A binder at this site faced a mixed chemical problem: nonpolar side chains, which favor burial, lay among carboxylates, which are costly to take out of water. The target was a PqqD family protein from Bacillota, possibly just one domain of it, and the binder was a nanobody. However plausible they seem, the structures and binding effects here were all computed, and none was measured.

Target sequence: MASKKLELKDRIIRREDISTTIIDGELGMMSEEKGKYYTLDFIGTRVWELIEQPMTVDELIVLLMKEYEVDRLTCEVDLLELLNKLLKEELIKMAEA

Starting nanobody: QVQLQESGGGLVQPGGSLRLSCAASGSLAGARSLGWYRQAPGKQREQVATISKYGIKGYADSVKGRFTISRDNAKNTVYLQMNSLKPEDTAVYYCNAEFNEELEPSYDSWGQGTQVTVSS

Backbone model:
Amino acid sequence: MASKKLELKDRIIRREDISTTIIDGELGMMSEEKGKYYTLDFIGTRVWELIEQPMTVDELIVLLMKEYEVDRLTCEVDLLELLNKLLKEELIKMAEA
Amino acid sequence: QVQLQESGGGLVQPGGSLRLSCAASGSLAGARSLGWYRQAPGKQREQVATISKYGIKGYADSVKGRFTISRDNAKNTVYLQMNSLKPEDTAVYYCNAEFNEELEPSYDSWGQGTQVTVSS
Repeated sequence: MASKKLELKDRIIRREDISTTIIDGELGMMSEEKGKYYTLDFIGTRVWELIEQPMTVDELIVLLMKEYEVDRLTCEVDLLELLNKLLKEELIKMAEA
Repeated sequence: QVQLQESGGGLVQPGGSLRLSCAASGSLAGARSLGWYRQAPGKQREQVATISKYGIKGYADSVKGRFTISRDNAKNTVYLQMNSLKPEDTAVYYCNAEFNEELEPSYDSWGQGTQVTVSS
């Protein structure tokens, strides 16, 4: 219930200890710590690529709106749902400024 | 396993239009993404258009402004409206639906394909 929820100004980055591979053109991720395997769809795969370097949620929205047909509110909802799940699964982390 | 069946392909003159349909045997409401791909002889299959469960749409640069993807969850159908068709659009077009709970291994369904031929 009291889990951290990302906000537009939060800066995020990949965790370094996540192994990745391409499966059928989409990203697969292995957390060795948790022993879990995860996959991302086409948008999630692109988001993972973009957060190789630290980036705010707002910056991600701007970049995705350039690449995809989407209004800002829809992009924000979809992205935050994805990012909050990635954070909960410890696949991404908060970055320091 | 959801099964997909494409229809609406055919022979059309350059500048013409076609509407492809992809009927699913079950609900598409749970799909995290739906898409159209195409493969021309001797080429790798390429993504043409995608739509996420939230309605975010992506298009290949070669079709932007000419093609429109849409979905009708009540009919379990995905559409590709193709306008201003060119000979280079000639290919077999495949429908794809990707299912999974978020961050779980993906499960894809592919249709059998429908031929689109653009020729004078």

Numbering ran sequentially along each chain, with no antibody scheme. The nanobody's CDR1 reached the target's Glu26 and Phe42, CDR2 lay against the helical surface around Ile43 and Asp78, and CDR3 met the strand bearing Thr39. Each mutant was made from, and compared with, the best design so far, which I will call the working design.

The first mutant, I56D, was predicted to be severely damaging. In CDR2, Ile56 had nestled against the target's Ile43, Tyr68, Val70 and Asp78, while the mutant could not be placed reliably. Aspartate probably brought charge into a greasy patch, beside another acid.

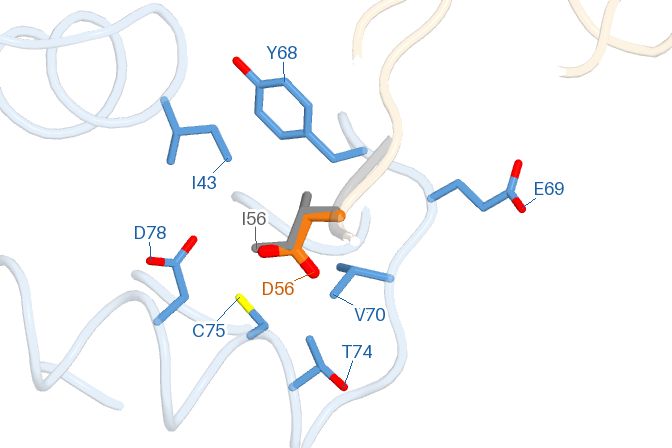
I56D overlaid on the earlier pose near the target's Ile43, Tyr68, Val70 and Asp78, with the old side chain gray, the new one orange and target residues blue. These views use one predicted model apiece and draw its polar contacts as dashes; the text follows the consensus of the predictions, so the two can differ.

With G58N, also in CDR2, predicted affinity was far lower. Gly58 had only grazed the target's Tyr68, and no dependable binding mode emerged with asparagine. So faint a contact did not explain the loss.

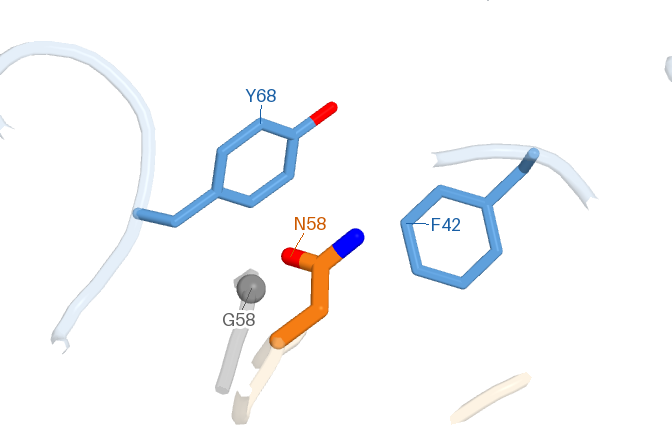
G58N beside the target's Phe42 and Tyr68.

R32N, in CDR1, was predicted to impair binding greatly. Arg32 had formed a salt bridge with the target's Glu26, hydrogen-bonded to Thr39 and leaned on Asp41. Short, neutral asparagine presumably lacked the reach and charge to do the same, and the complex became uncertain.

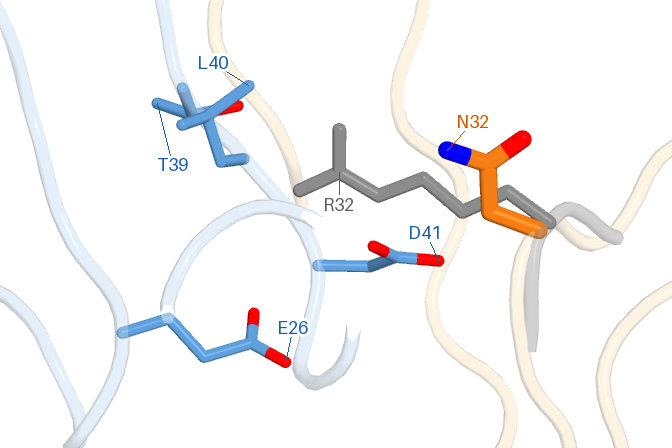
R32N overlaid on the earlier pose, with the target's Glu26, Thr39 and Asp41.

The CDR3 swap N100S scored above the working design and was carried forward. Neither asparagine nor serine kept a steady hold on the target, so the contacts offered no reason.

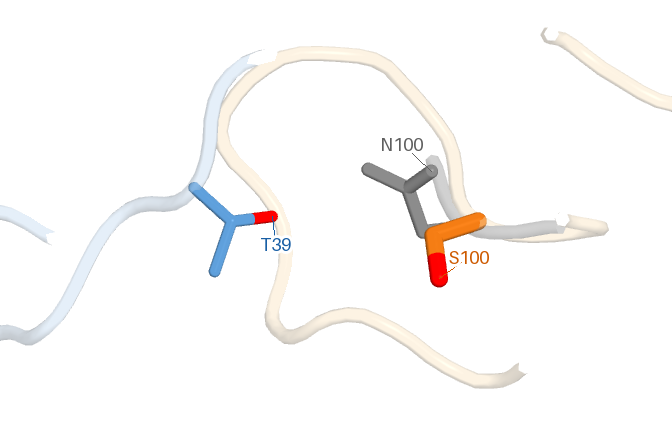
N100S near the target's Thr39.

Together, I56Q and G58A were predicted to be very damaging. Ile56 had filled its patch and Gly58 had brushed the target's Phe42 and Tyr68, but the mutant had no trustworthy placement. Polar glutamine may have suited the patch poorly, though either swap could have been responsible.

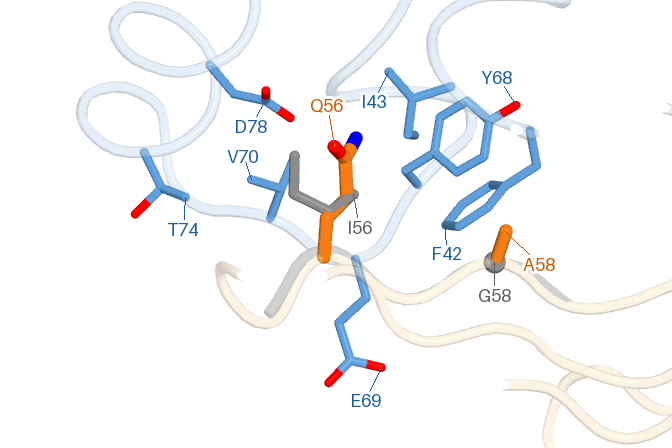
I56Q and G58A overlaid on the earlier pose, with the target's Phe42, Ile43, Tyr68 and Val70.

Another CDR2 pair, I51Q and G58L, scored far below the working design. Both original residues had only skimmed the target's Phe42, with Gly58 also near Tyr68. The mutant's position was unresolved, and the blame could not be divided.

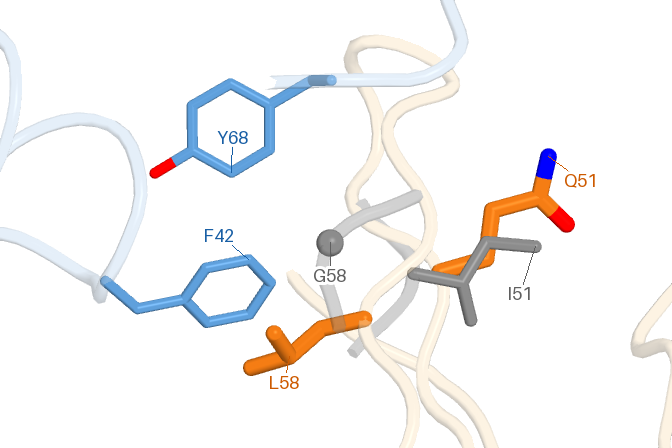
I51Q and G58L with the target's Phe42 and Tyr68.

For Y54I, predicted affinity was much lower. Tyr54, in CDR2, had rested on the target's Asp78 and hydrogen-bonded to Glu81. Isoleucine gave no credible complex, perhaps because it offered these acids no hydrogen-bond donor.

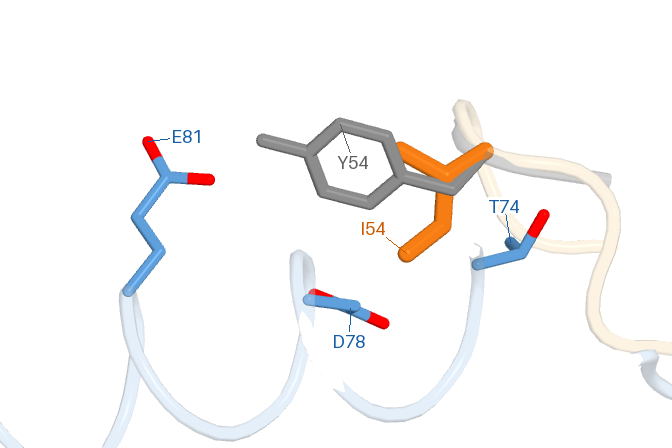
Y54I overlaid on the earlier pose, with the target's Asp78 and Glu81.

L103F, in CDR3, was predicted to impair binding severely. Leu103 had sat among the target's Tyr38, Leu40, Lys85 and Leu86, its backbone hydrogen-bonded to that of Thr39. The mutant could not be positioned with confidence, suggesting that a rigid ring fitted this recess poorly despite being hydrophobic.

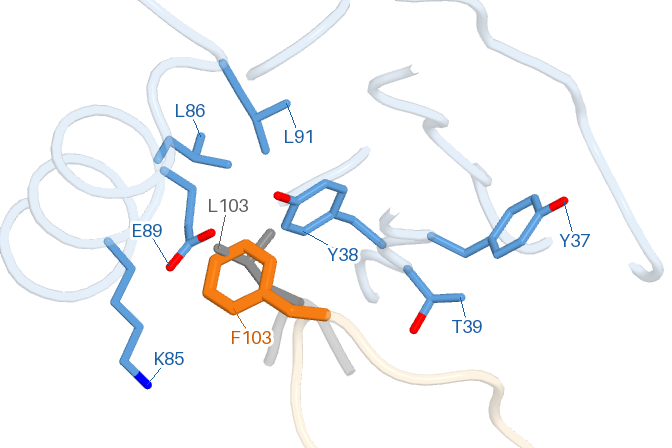
L103F among the target's Tyr38, Thr39, Lys85 and Leu86.

T50V was predicted to be advantageous and joined the working design. At this CDR2 position, both threonine and valine lay against the target's Phe42. Exchanging a hydroxyl for a methyl kept the shape and probably gave the ring a better nonpolar partner.

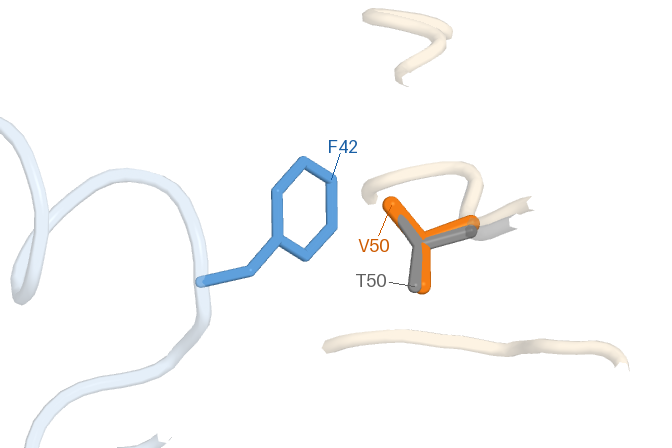
T50V beside the target's Phe42.

I56V scored below the working design. Valine kept the target's Ile43, Tyr68 and Val70 but no longer reached Asp78, and the binder's Tyr54 stopped resting on Glu81. One carbon fewer apparently left the patch underfilled.

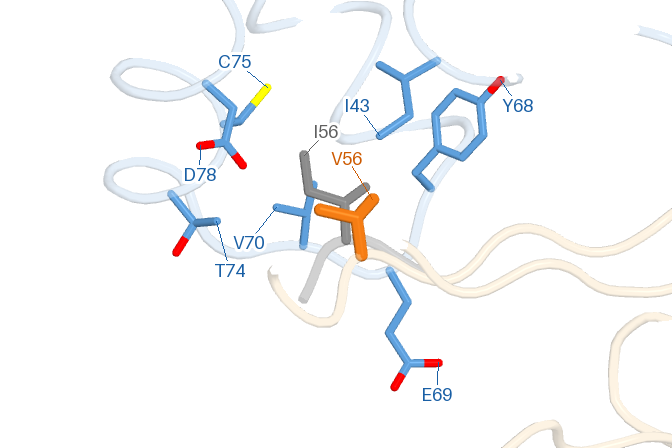
I56V with the target's Ile43, Tyr68, Val70 and Asp78.

Predicted affinity was also lower for I56Y. Tyrosine retained isoleucine's partners and added the target's Cys75, hydrogen-bonding to its backbone. However, the binder's Tyr54 lost its packing against Glu81, and Lys57 lost a salt bridge to Glu69. The larger ring seemed to gain contacts at its neighbors' expense.

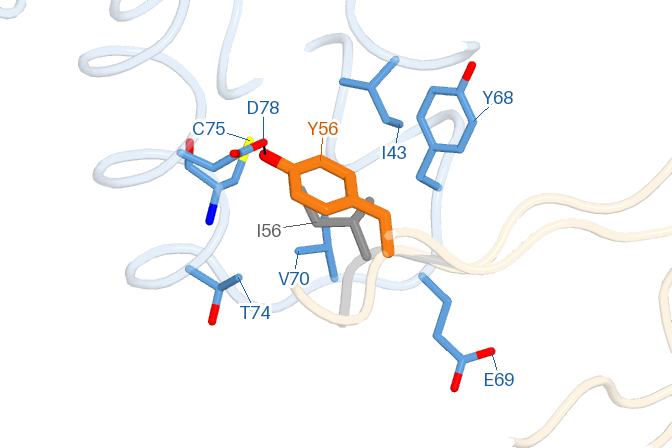
I56Y with the target's Ile43, Tyr68, Val70, Cys75 and Asp78.

The pairing of Y54R and G58D was predicted to improve binding, and both swaps were kept. Where tyrosine had hydrogen-bonded to the target's Glu81, arginine formed salt bridges with both Asp78 and Glu81. Asp58 settled against Phe42 and Tyr68, which argued against simple crowding as the trouble with Asn58. Elsewhere, the binder's Arg32 gained a hydrogen bond to the Thr39 backbone, and Glu102 traded Leu40 and Asp41 for a salt bridge with Lys85. This mutant alone could not apportion the credit.

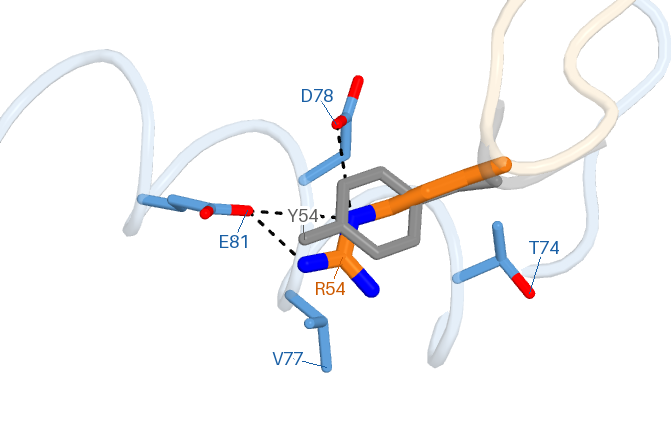
Y54R with the target's Asp78 and Glu81.

I51L was predicted to be damaging. Leucine, like isoleucine, made only glancing contact with the target's Phe42. The interface did not explain this, although altered branching might have disturbed the nanobody's own packing.

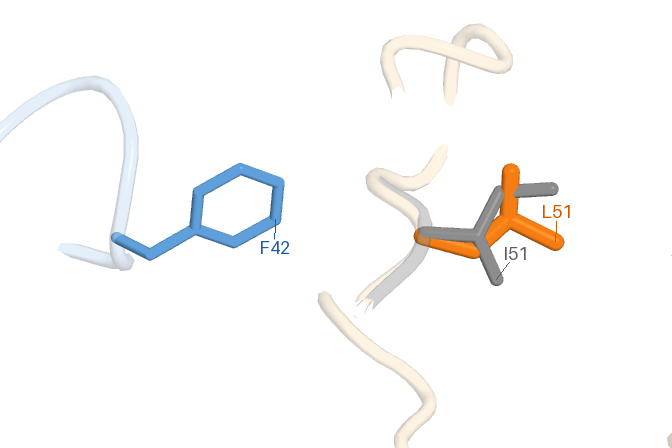
I51L near the target's Phe42.

R54E scored far below the working design. Arginine's two salt bridges gave way to a carboxylate close to the target's Asp41 and Asp78, and the binder's Glu102 lost Lys85. Repulsion between like charges was the likely cause.

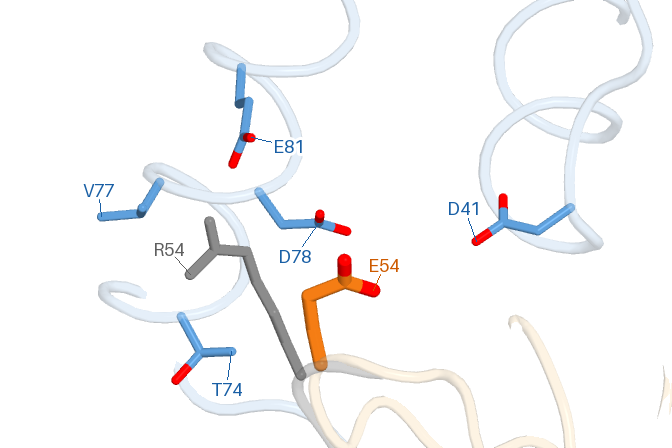
R54E with the target's Asp41, Asp78 and Glu81.

With the reversal S100N, predicted affinity was higher, and asparagine returned to the working design. Serine had just brushed the target's Thr39, while asparagine made no lasting contact. The binder's Ile56 gained Thr74, Glu102 moved from Lys85 back to Leu40 and Asp41, and Arg32 lost its bond to the Thr39 backbone. Since opposite swaps had each scored higher, the effect may have depended on the surrounding sequence or on variability in the predictions.

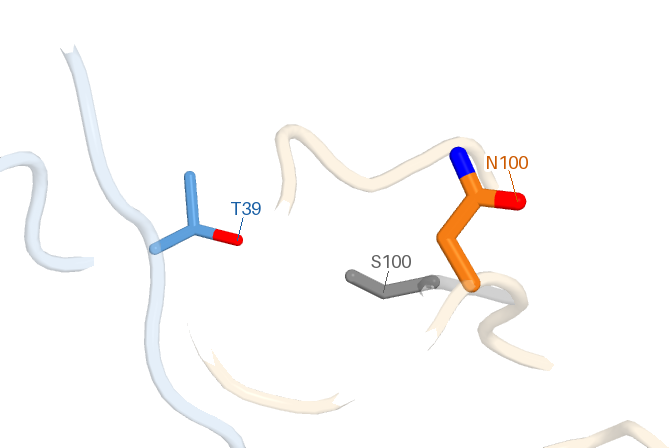
S100N near the target's Thr39.

S33T, in CDR1, was predicted to be tolerated, scoring about level, and was not adopted. Both residues touched the target's Phe42, and the extra methyl seemed to add little.

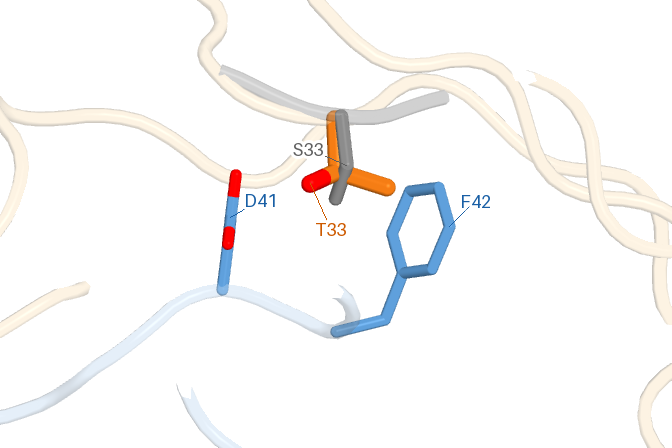
S33T with the target's Asp41 and Phe42.

For S52M, predicted affinity was sharply lower. Ser52, in CDR2, had sat against the target's Phe42, and methionine left the complex poorly defined. There was probably too little room for a long side chain.

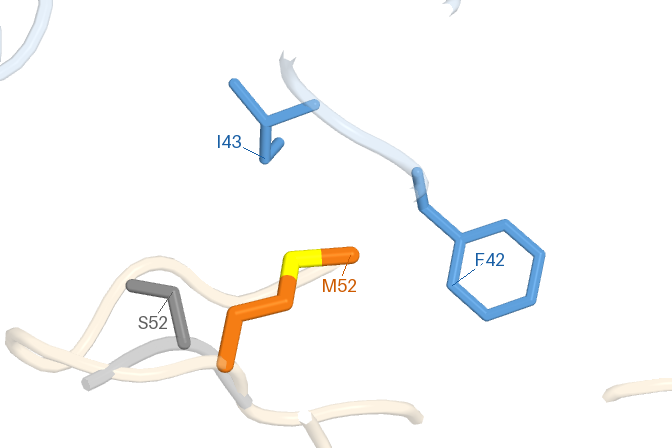
S52M with the target's Phe42 and Ile43.

Y59M left predicted affinity essentially unchanged, and tyrosine stayed. Methionine made fuller contact with the target's Glu69 than tyrosine had, but the binder's Lys57 lost its salt bridge to that residue. The two effects may have cancelled.

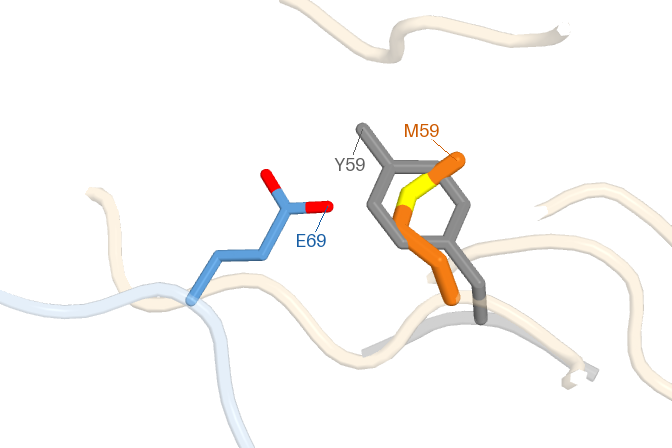
Y59M beside the target's Glu69.

R54Y was predicted to impair binding and was set aside. Tyrosine lay against the target's Asp78 and Glu81 and hydrogen-bonded to the latter, but both salt bridges vanished, as did the contact of the binder's Ile56 with Thr74. Because Asp58 remained, this comparison isolated a benefit from arginine, most likely its charge.

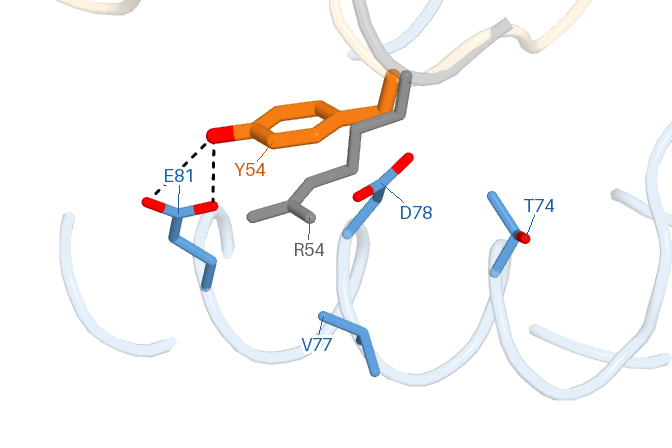
R54Y with the target's Thr74, Asp78 and Glu81.

The best design overall carried T50V, Y54R and G58D. It scored far above the starting nanobody, and its interface was modelled with confidence.

Final nanobody: QVQLQESGGGLVQPGGSLRLSCAASGSLAGARSLGWYRQAPGKQREQVAVISKRGIKDYADSVKGRFTISRDNAKNTVYLQMNSLKPEDTAVYYCNAEFNEELEPSYDSWGQGTQVTVSS

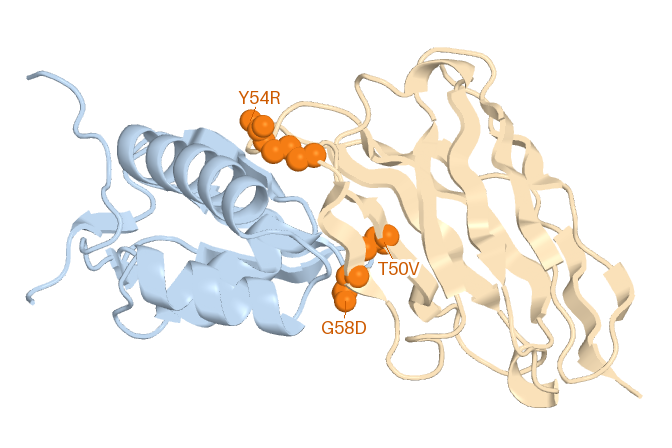
The final complex, with the target pale blue, the binder pale orange and side chains that differ from the start as orange spheres.

So what did this target want from a binder? The predictions favored long, positive side chains facing its acids: Arg32 at the target's Glu26, and Arg54 between Asp78 and Glu81. They favored closely fitted aliphatic residues on its nonpolar surfaces: Val50 against Phe42, Ile56 against Ile43, Tyr68 and Val70, and Leu103 among Tyr38, Leu40 and Leu86. Beside Phe42, small residues suited binder positions 33 and 52, and isoleucine was preferred at 51. Asp58 was accommodated, though never tested alone, while positions 59 and 100 showed no firm preference. The predictions argued against acids at binder positions 54 and 56, against shortening Arg32, against shrinking or enlarging Ile56, and against extra bulk at 52 and 103.